Scientist: The target is kyphoscoliosis peptidase from Plakobranchus ocellatus, possibly a single domain of it: MQRSQEDLEEQVKVSYGDFCELRSLKHPPQAVKELFLALLLLLGEPVHKATDWRRRLRLLKTSKRDGVLQRMVELNVRHIDLGTALKAKDALKPFTVEIMRNVSAAAASFFLWACAMIEAVELQAADGK

The starting binder is this nanobody, numbered sequentially along its chain: EVQLLESGGGLVQPGGSLRLSCAASGRTSSIFLMAWFRQAPGKERELVSEIYSSGRIYYADSVKGRFTISRDNSKNTLYLQMNSLKPEDTAVYYCNAAANRRGSIYYYWGQGTLVTVSS

Predicted structure:
Amino acid sequence: MQRSQEDLEEQVKVSYGDFCELRSLKHPPQAVKELFLALLLLLGEPVHKATDWRRRLRLLKTSKRDGVLQRMVELNVRHIDLGTALKAKDALKPFTVEIMRNVSAAAASFFLWACAMIEAVELQAADGK
Amino acid sequence: EVQLLESGGGLVQPGGSLRLSCAASGRTSSIFLMAWFRQAPGKERELVSEIYSSGRIYYADSVKGRFTISRDNSKNTLYLQMNSLKPEDTAVYYCNAAANRRGSIYYYWGQGTLVTVSS
């Protein structure tokens, strides 16, 4: 268990403890709220059924500590709808990696991961015209 | 350690204006975000507006176009200019600062200033 989690953390460049800290914020900055919205969209969660921070956090149920990290590592961009990726892109558009880095290292890492996934979906859509 | 002190609240008629101030003191160098929240009686505290150290600004939909957040870095002071005030803007307004210290996020709150919009 411990070795598997360390491997997942290295692949996505995010500590699970840091992820949990962001999730525990009672009054998260808008940058964190939009970051988690983009994460949920890319993971295929039904965000339209959860319009506030607390309800959206429940969509990220983790019966194990590495559940969300495992899902990020295993994400297949070929299965992500372009429209969904563009919604995630729109959520992140007001922010930069520098803004996210000032929030935390974990926020910056999630941001870069999400941007990479969105770009991969966009490239795949362009390639398959 | 950061201390925040709000001022500028009061009673105004609908359509009126107020300018809130929040003086920040102490160890302010690690602050990445300052914000205004408000809490109406019987309601949860809600975000009104925030400003990042980069200059990026966010407004809640309910105040967009009526309220303006700004910061004077030379005085370590955050402002909220509130125009076209409505009775639904009645609340205690709180100044908030967020800082990152060694990877942990710390929040600091002022004591609040009351704004009442009533005829």

Colleague: All the structures and binding effects here come from computation, not measurement.

Scientist: Tell me whether the F32V variant gains or loses affinity for the target.

Colleague: It loses a great deal of predicted affinity. The binder's Phe32, in CDR1, lies against Asn102 and Val103 on a target helix. With valine, no reliable binding pose emerges. The short, branched side chain probably cannot cover the surface that the ring does. The starting design remains our reference.

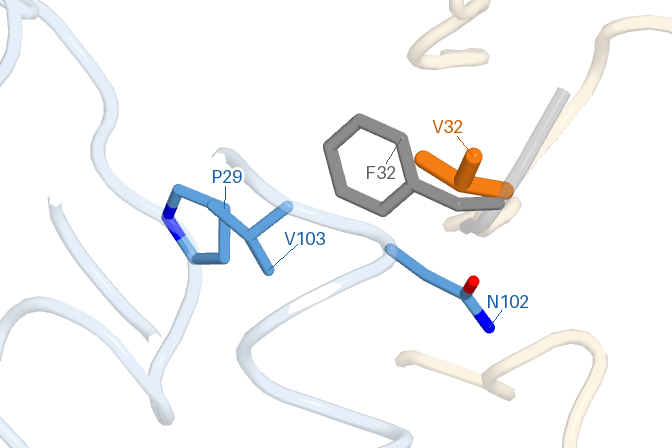
F32V overlaid on the reference pose, with the old side chain in gray, the new one in orange and target Pro29, Asn102 and Val103 in blue. In every panel, a dashed line is a polar contact in that particular model; some don't hold up in repeat predictions, and the text doesn't count them.

Scientist: Is R56H/Y58S bad news for binding?

Colleague: Neither good nor bad: predicted binding is about the same, so the reference stays. In CDR2, Arg56 rests on target Pro94 and Ile99, and histidine keeps those contacts while adding target Phe95. Tyr58 leans on target Gln30, whereas serine only grazes Phe95. A gain may offset a loss, or both positions may simply be tolerant.

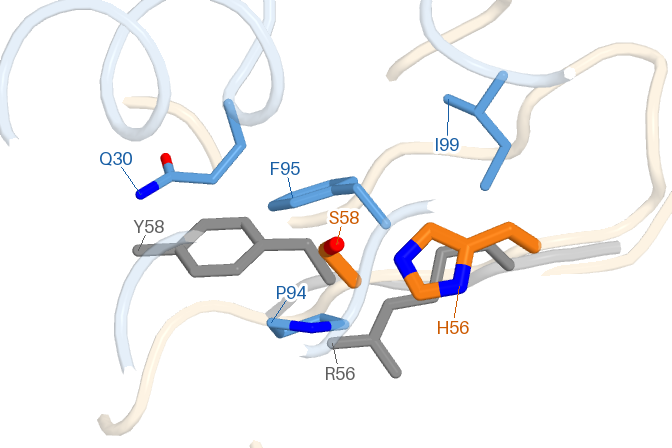
R56H/Y58S beside target Gln30, Pro94, Phe95 and Ile99.

Scientist: Which direction does affinity move with L33I/Y52N?

Colleague: Sharply downward, in the prediction. Leu33 in CDR1 touches target Pro29. Tyr52 in CDR2 nestles among target Pro29, Ala31, Phe95 and Ile99, and hydrogen-bonds to the backbone of Gln30 and Ala31. The variant has no dependable pose. Losing such a well-connected tyrosine seems the likelier cause, but the mutations come together and cannot be judged separately.

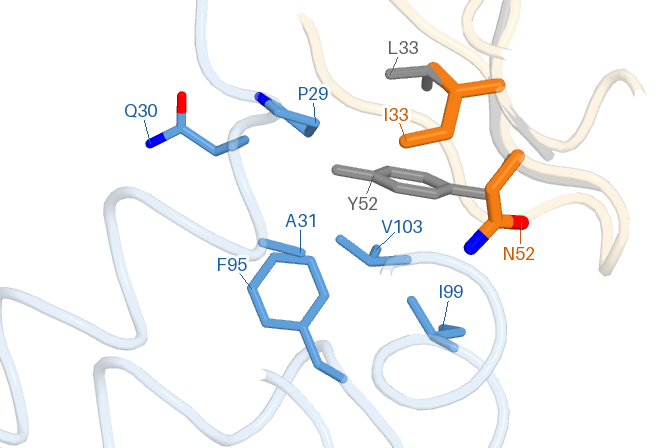
L33I/Y52N overlaid on the reference pose, with target Pro29, Gln30, Ala31, Phe95, Ile99 and Val103.

Scientist: Does the nanobody bind better with F32M?

Colleague: No, it is predicted to bind far worse, and its placement becomes uncertain. Methionine is hydrophobic and longer than valine, yet it also fails to stand in for Phe32 against target Asn102 and Val103. That suggests the patch prefers a broad, rigid ring.

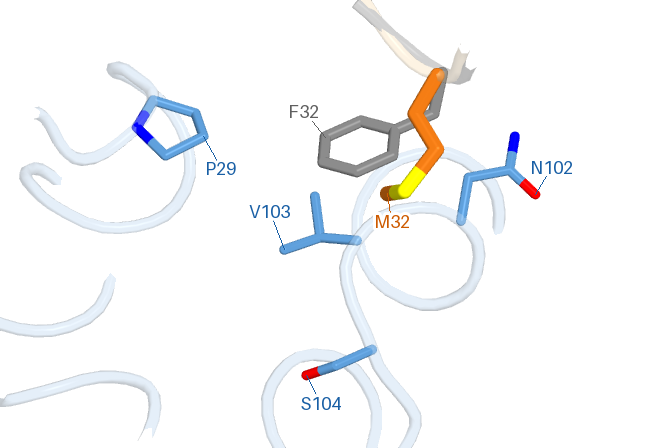
F32M overlaid on the reference pose, with target Pro29, Asn102, Val103 and Ser104.

Scientist: Would the G103S/I105F variant bind better or worse than the reference?

Colleague: Far worse, as modelled, with no trustworthy pose. Both positions are in CDR3. Gly103 just brushes target Glu21, while Ile105 hydrogen-bonds to Glu21 through its own backbone and sits against target Leu25. Serine may restrict the loop's shape, or phenylalanine may be too bulky here.

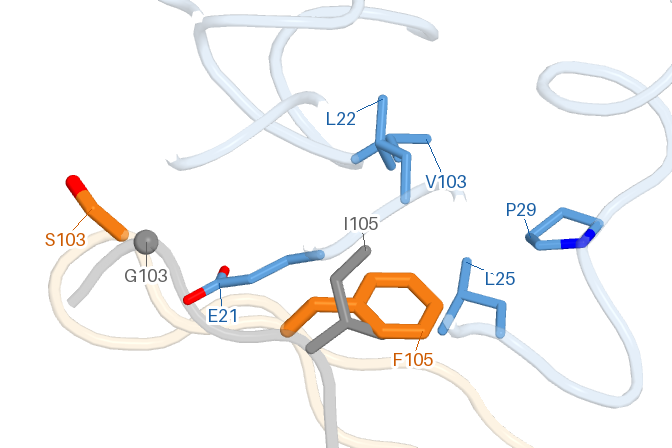
G103S/I105F beside target Glu21, Leu22, Leu25, Pro29 and Val103.

Scientist: Tell me whether Y52G gains or loses affinity.

Colleague: It loses heavily in predicted affinity, and no convincing complex forms. Glycine removes both the ring that fits among target Pro29, Ala31, Phe95 and Ile99 and the hydroxyl that can bond to the target backbone. It may also loosen CDR2. So a mutation at position 52 alone is enough for a large loss.

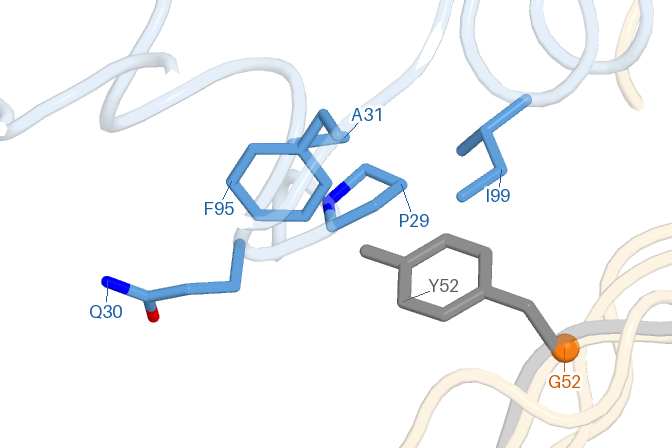
Y52G overlaid on the reference pose, with target Pro29, Gln30, Ala31, Phe95 and Ile99.

Scientist: Is F32I/Y58K bad news for the binder?

Colleague: Yes, very bad news for predicted binding, with the pose left unresolved. The rings that meet target Asn102 and Val103, from Phe32, and target Gln30, from Tyr58, are both gone. Isoleucine probably shares the shortcomings of valine and methionine at position 32, although the charged lysine could contribute.

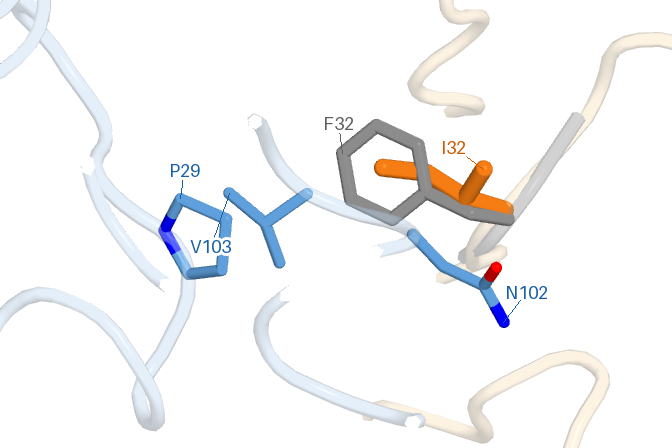
F32I overlaid on the reference pose, with target Pro29, Asn102 and Val103.

Scientist: Which way does affinity move with A98L?

Colleague: Upward, by the prediction, and this variant becomes the reference. Ala98 in CDR3 makes no steady contact with the target, but leucine reaches Pro29 in a target loop. The binder's Leu33 now only skims that proline. Proline's ring offers a nonpolar surface, and the new leucine plausibly covers it more fully.

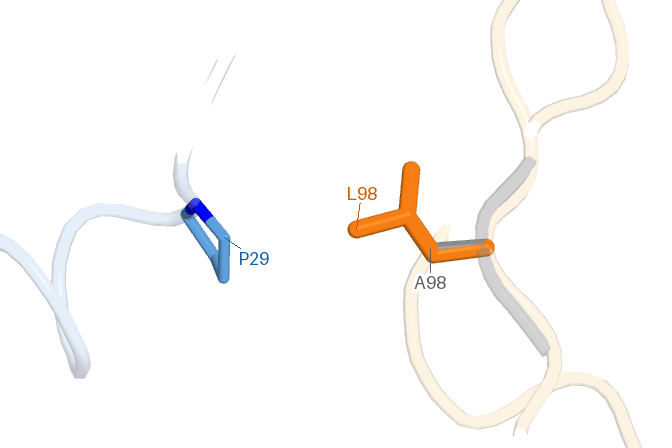
A98L beside target Pro29.

Scientist: Does that design bind better with Y52R/Y107W?

Colleague: No, computed binding is far worse, and the binder cannot be placed with confidence. Tyr107 in CDR3 lies along target Leu25 and His27 and hydrogen-bonds to the His27 backbone. Tryptophan is larger and lacks that hydroxyl, while arginine brings a charge to Tyr52's largely nonpolar site. Either could be responsible.

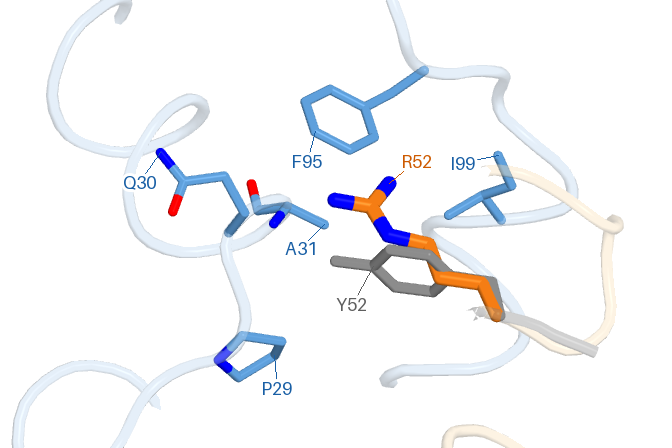
Y52R overlaid on the reference pose, with target Pro29, Gln30, Ala31, Phe95 and Ile99.

Scientist: Would L33M/Y107I bind better or worse than the reference?

Colleague: Much worse is the prediction, again without a reliable pose. Leu33 has only a glancing contact with target Pro29 in this reference, so suspicion falls more on position 107. Isoleucine cannot reproduce tyrosine's side-chain hydrogen bond to target His27, or its flat face against Leu25 and His27. Still, this pair does not isolate that effect.

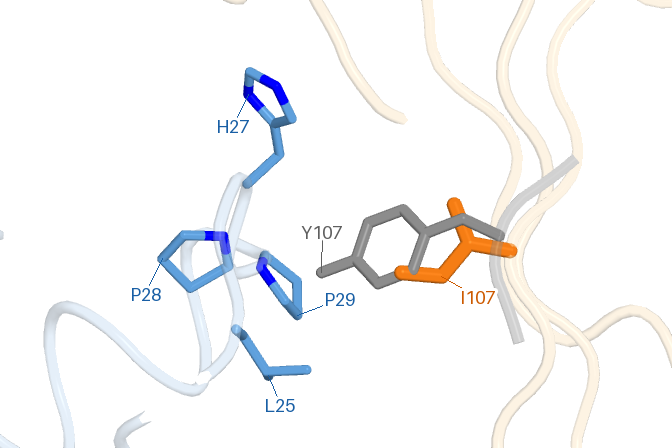
Y107I overlaid on the reference pose, with target Leu25, His27, Pro28 and Pro29.

Scientist: Tell me whether the N100T/S104G variant gains or loses affinity.

Colleague: It loses predicted affinity, though less drastically. In CDR3, Asn100 hydrogen-bonds to the backbone of target Val103, and threonine bonds to the backbone of both Asn102 and Val103. The binder's residue 104 hardly touches target Glu21, whether serine or glycine. These contacts don't explain the loss, but they show that an added hydrogen bond need not improve a design.

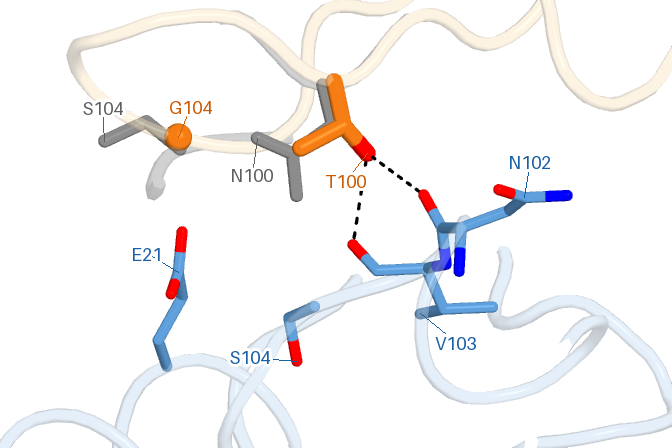
N100T/S104G beside the target's Glu21, Asn102, Val103 and Ser104.

Scientist: Is I105L bad news for binding?

Colleague: No, neither good nor bad in the prediction, and the reference is unchanged. Leucine keeps the contact with target Leu25 and reaches target Val103, but the backbone hydrogen bond to target Glu21 disappears. Elsewhere, the binder's Leu33 settles back onto target Pro29, and its Asn100 meets target Asn102. The extra packing may roughly repay the lost bond.

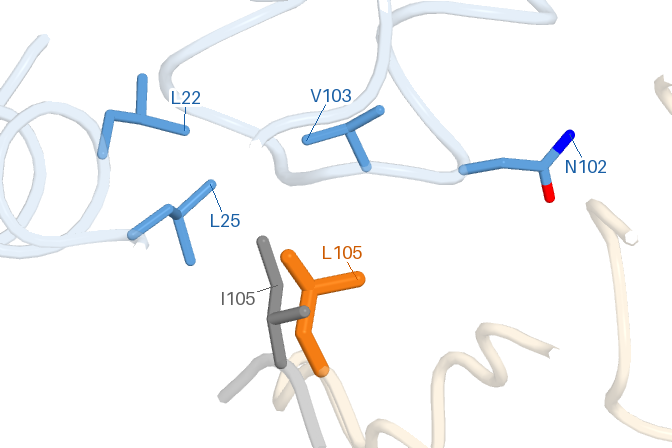
I105L beside target Leu22, Leu25, Asn102 and Val103.

Scientist: Which direction does affinity take with Y52M?

Colleague: Steeply downward, as computed. The pose shifts, leaving Met52 in faint contact with target Lys13 and Ser15, away from the tyrosine's site. The salt bridge from framework Glu44 to target Arg54 is lost, as is the packing of the binder's Arg56 against target Ile99. A flexible hydrophobic chain apparently cannot anchor CDR2 as tyrosine does.

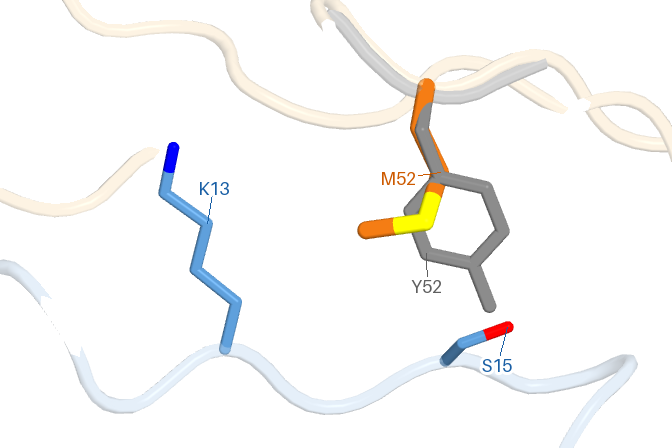
Y52M with the reference binder overlaid on the variant's pose, beside target Lys13 and Ser15.

Scientist: Does the nanobody bind better with R56Y/I105L?

Colleague: Yes, it is predicted to bind better, and both mutations join A98L in the reference. Arg56 had contacted target Pro94 and Ile99 and hydrogen-bonded to the Pro94 backbone. Tyrosine instead lies against Pro94 and Phe95, target loop residues whose rings suit an aromatic partner. Leu105 again spans target Leu25 and Val103, giving up the bond to Glu21. Since I105L alone changes little, the gain probably comes from Tyr56, by itself or in concert with Leu105.

Other contacts adjust too. The binder's Leu33 and Glu50 gain packing against target Pro29, and its Asn100 rests on target Asn102 while losing the bond to Val103. The binder's Tyr52 leaves target Phe95, and its Glu44 loses the salt bridge to target Arg54, which therefore looks dispensable.

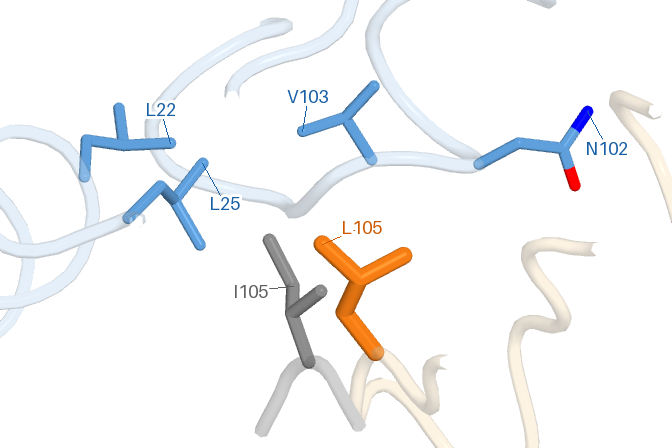
I105L, from the R56Y/I105L variant, beside target Leu22, Leu25, Asn102 and Val103.

Scientist: Would the Y52F variant bind better or worse than this reference?

Colleague: Far worse, according to the prediction, with no well-defined pose. Here Tyr52 presses against target Ala31 and Ile99 and hydrogen-bonds to the backbone of Gln30 and Ala31. Phenylalanine keeps the ring and lacks only the hydroxyl, which strongly suggests that those bonds matter. Backbone groups near the start of a helix often need a polar partner, and a bare ring would cover them without supplying one.

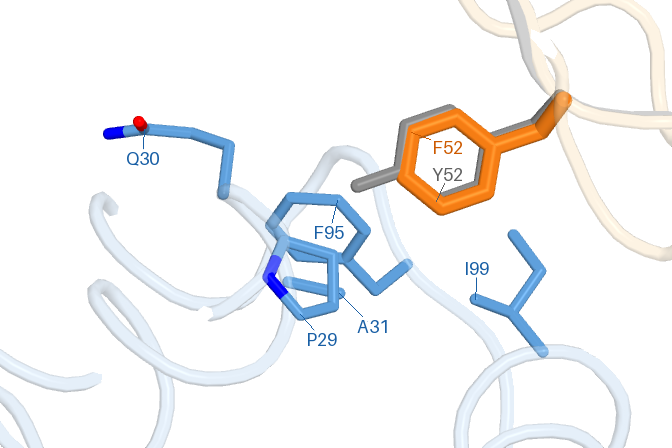
Y52F overlaid on the reference pose, with target Pro29, Gln30, Ala31, Phe95 and Ile99.

Scientist: Tell me whether A99S gains or loses affinity.

Colleague: Neither; predicted affinity is about the same, and the reference keeps alanine. This CDR3 position has no steady target contact with either residue, which is probably why a small added hydroxyl makes little difference.

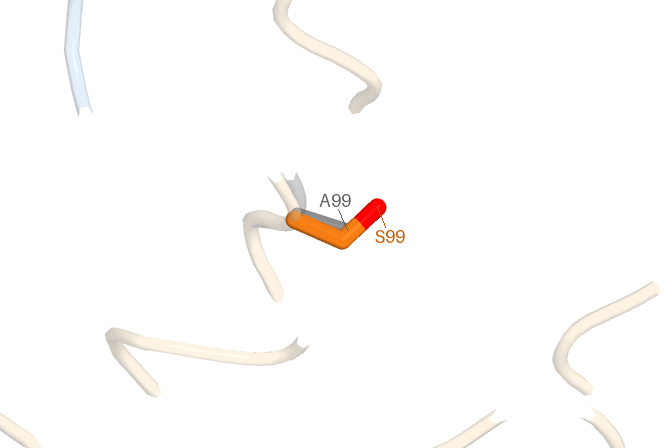
A99S, with no target residue near enough to be drawn.

Scientist: Is E50L/Y52S bad news for the binder?

Colleague: Yes, expected binding falls a long way, and no credible pose remains. Glu50 in CDR2 sits against target Pro29 and Gln30 and hydrogen-bonds to the Gln30 backbone, which leucine's side chain cannot do. Serine has a hydroxyl, but is probably too short to put it where Tyr52 does. Given the sensitivity of position 52, the cost of E50L itself is unknown.

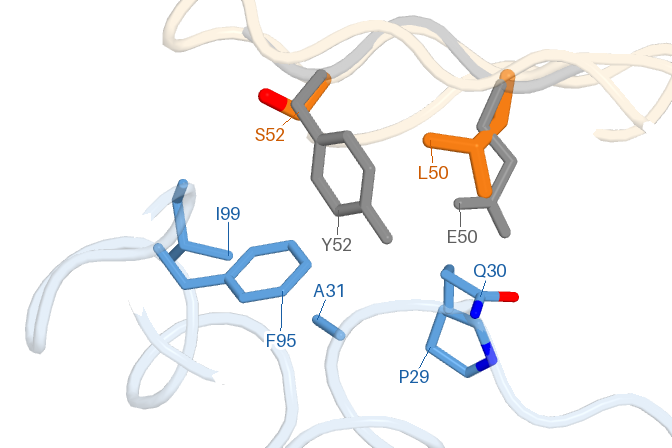
E50L/Y52S overlaid on the reference pose, with target Pro29, Gln30, Ala31, Phe95 and Ile99.

Scientist: Which design comes out best overall?

Colleague: The one carrying R56Y/A98L/I105L. It is predicted to bind far better than the starting nanobody, and its interface is modelled with confidence. Its sequence is: EVQLLESGGGLVQPGGSLRLSCAASGRTSSIFLMAWFRQAPGKERELVSEIYSSGYIYYADSVKGRFTISRDNSKNTLYLQMNSLKPEDTAVYYCNALANRRGSLYYYWGQGTLVTVSS

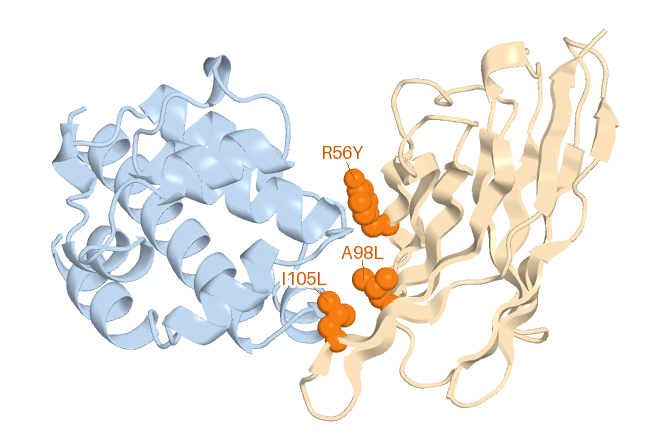
The whole final complex, with the target in pale blue, the binder in pale orange and the R56Y/A98L/I105L side chains as orange spheres.

Scientist: What does this target want from a binder?

Colleague: Above all, the predictions favor tyrosine at binder position 52, with its ring against target Ala31 and Ile99 and its hydroxyl at the backbone of Gln30 and Ala31. They also favor phenylalanine at binder position 32, over target Asn102 and Val103. Around those anchors they reward nonpolar coverage: Leu98 on target Pro29, and Tyr56 on target Pro94 and Phe95, accompanied by Leu105 across target Leu25 and Val103.

The binder's Glu50, Asn100 and Tyr107 hydrogen-bond to the target backbone at Gln30, Asn102 and His27, respectively. They look worth keeping, although the evidence comes only from paired mutations. Framework Phe37 and Trp109 also lie against target His27, but their importance is untested.

The predictions argue against aliphatic replacements for the binder's Phe32 and against replacing its Tyr52, even with phenylalanine. In CDR3, they also disfavor G103S/I105F and, less strongly, N100T/S104G.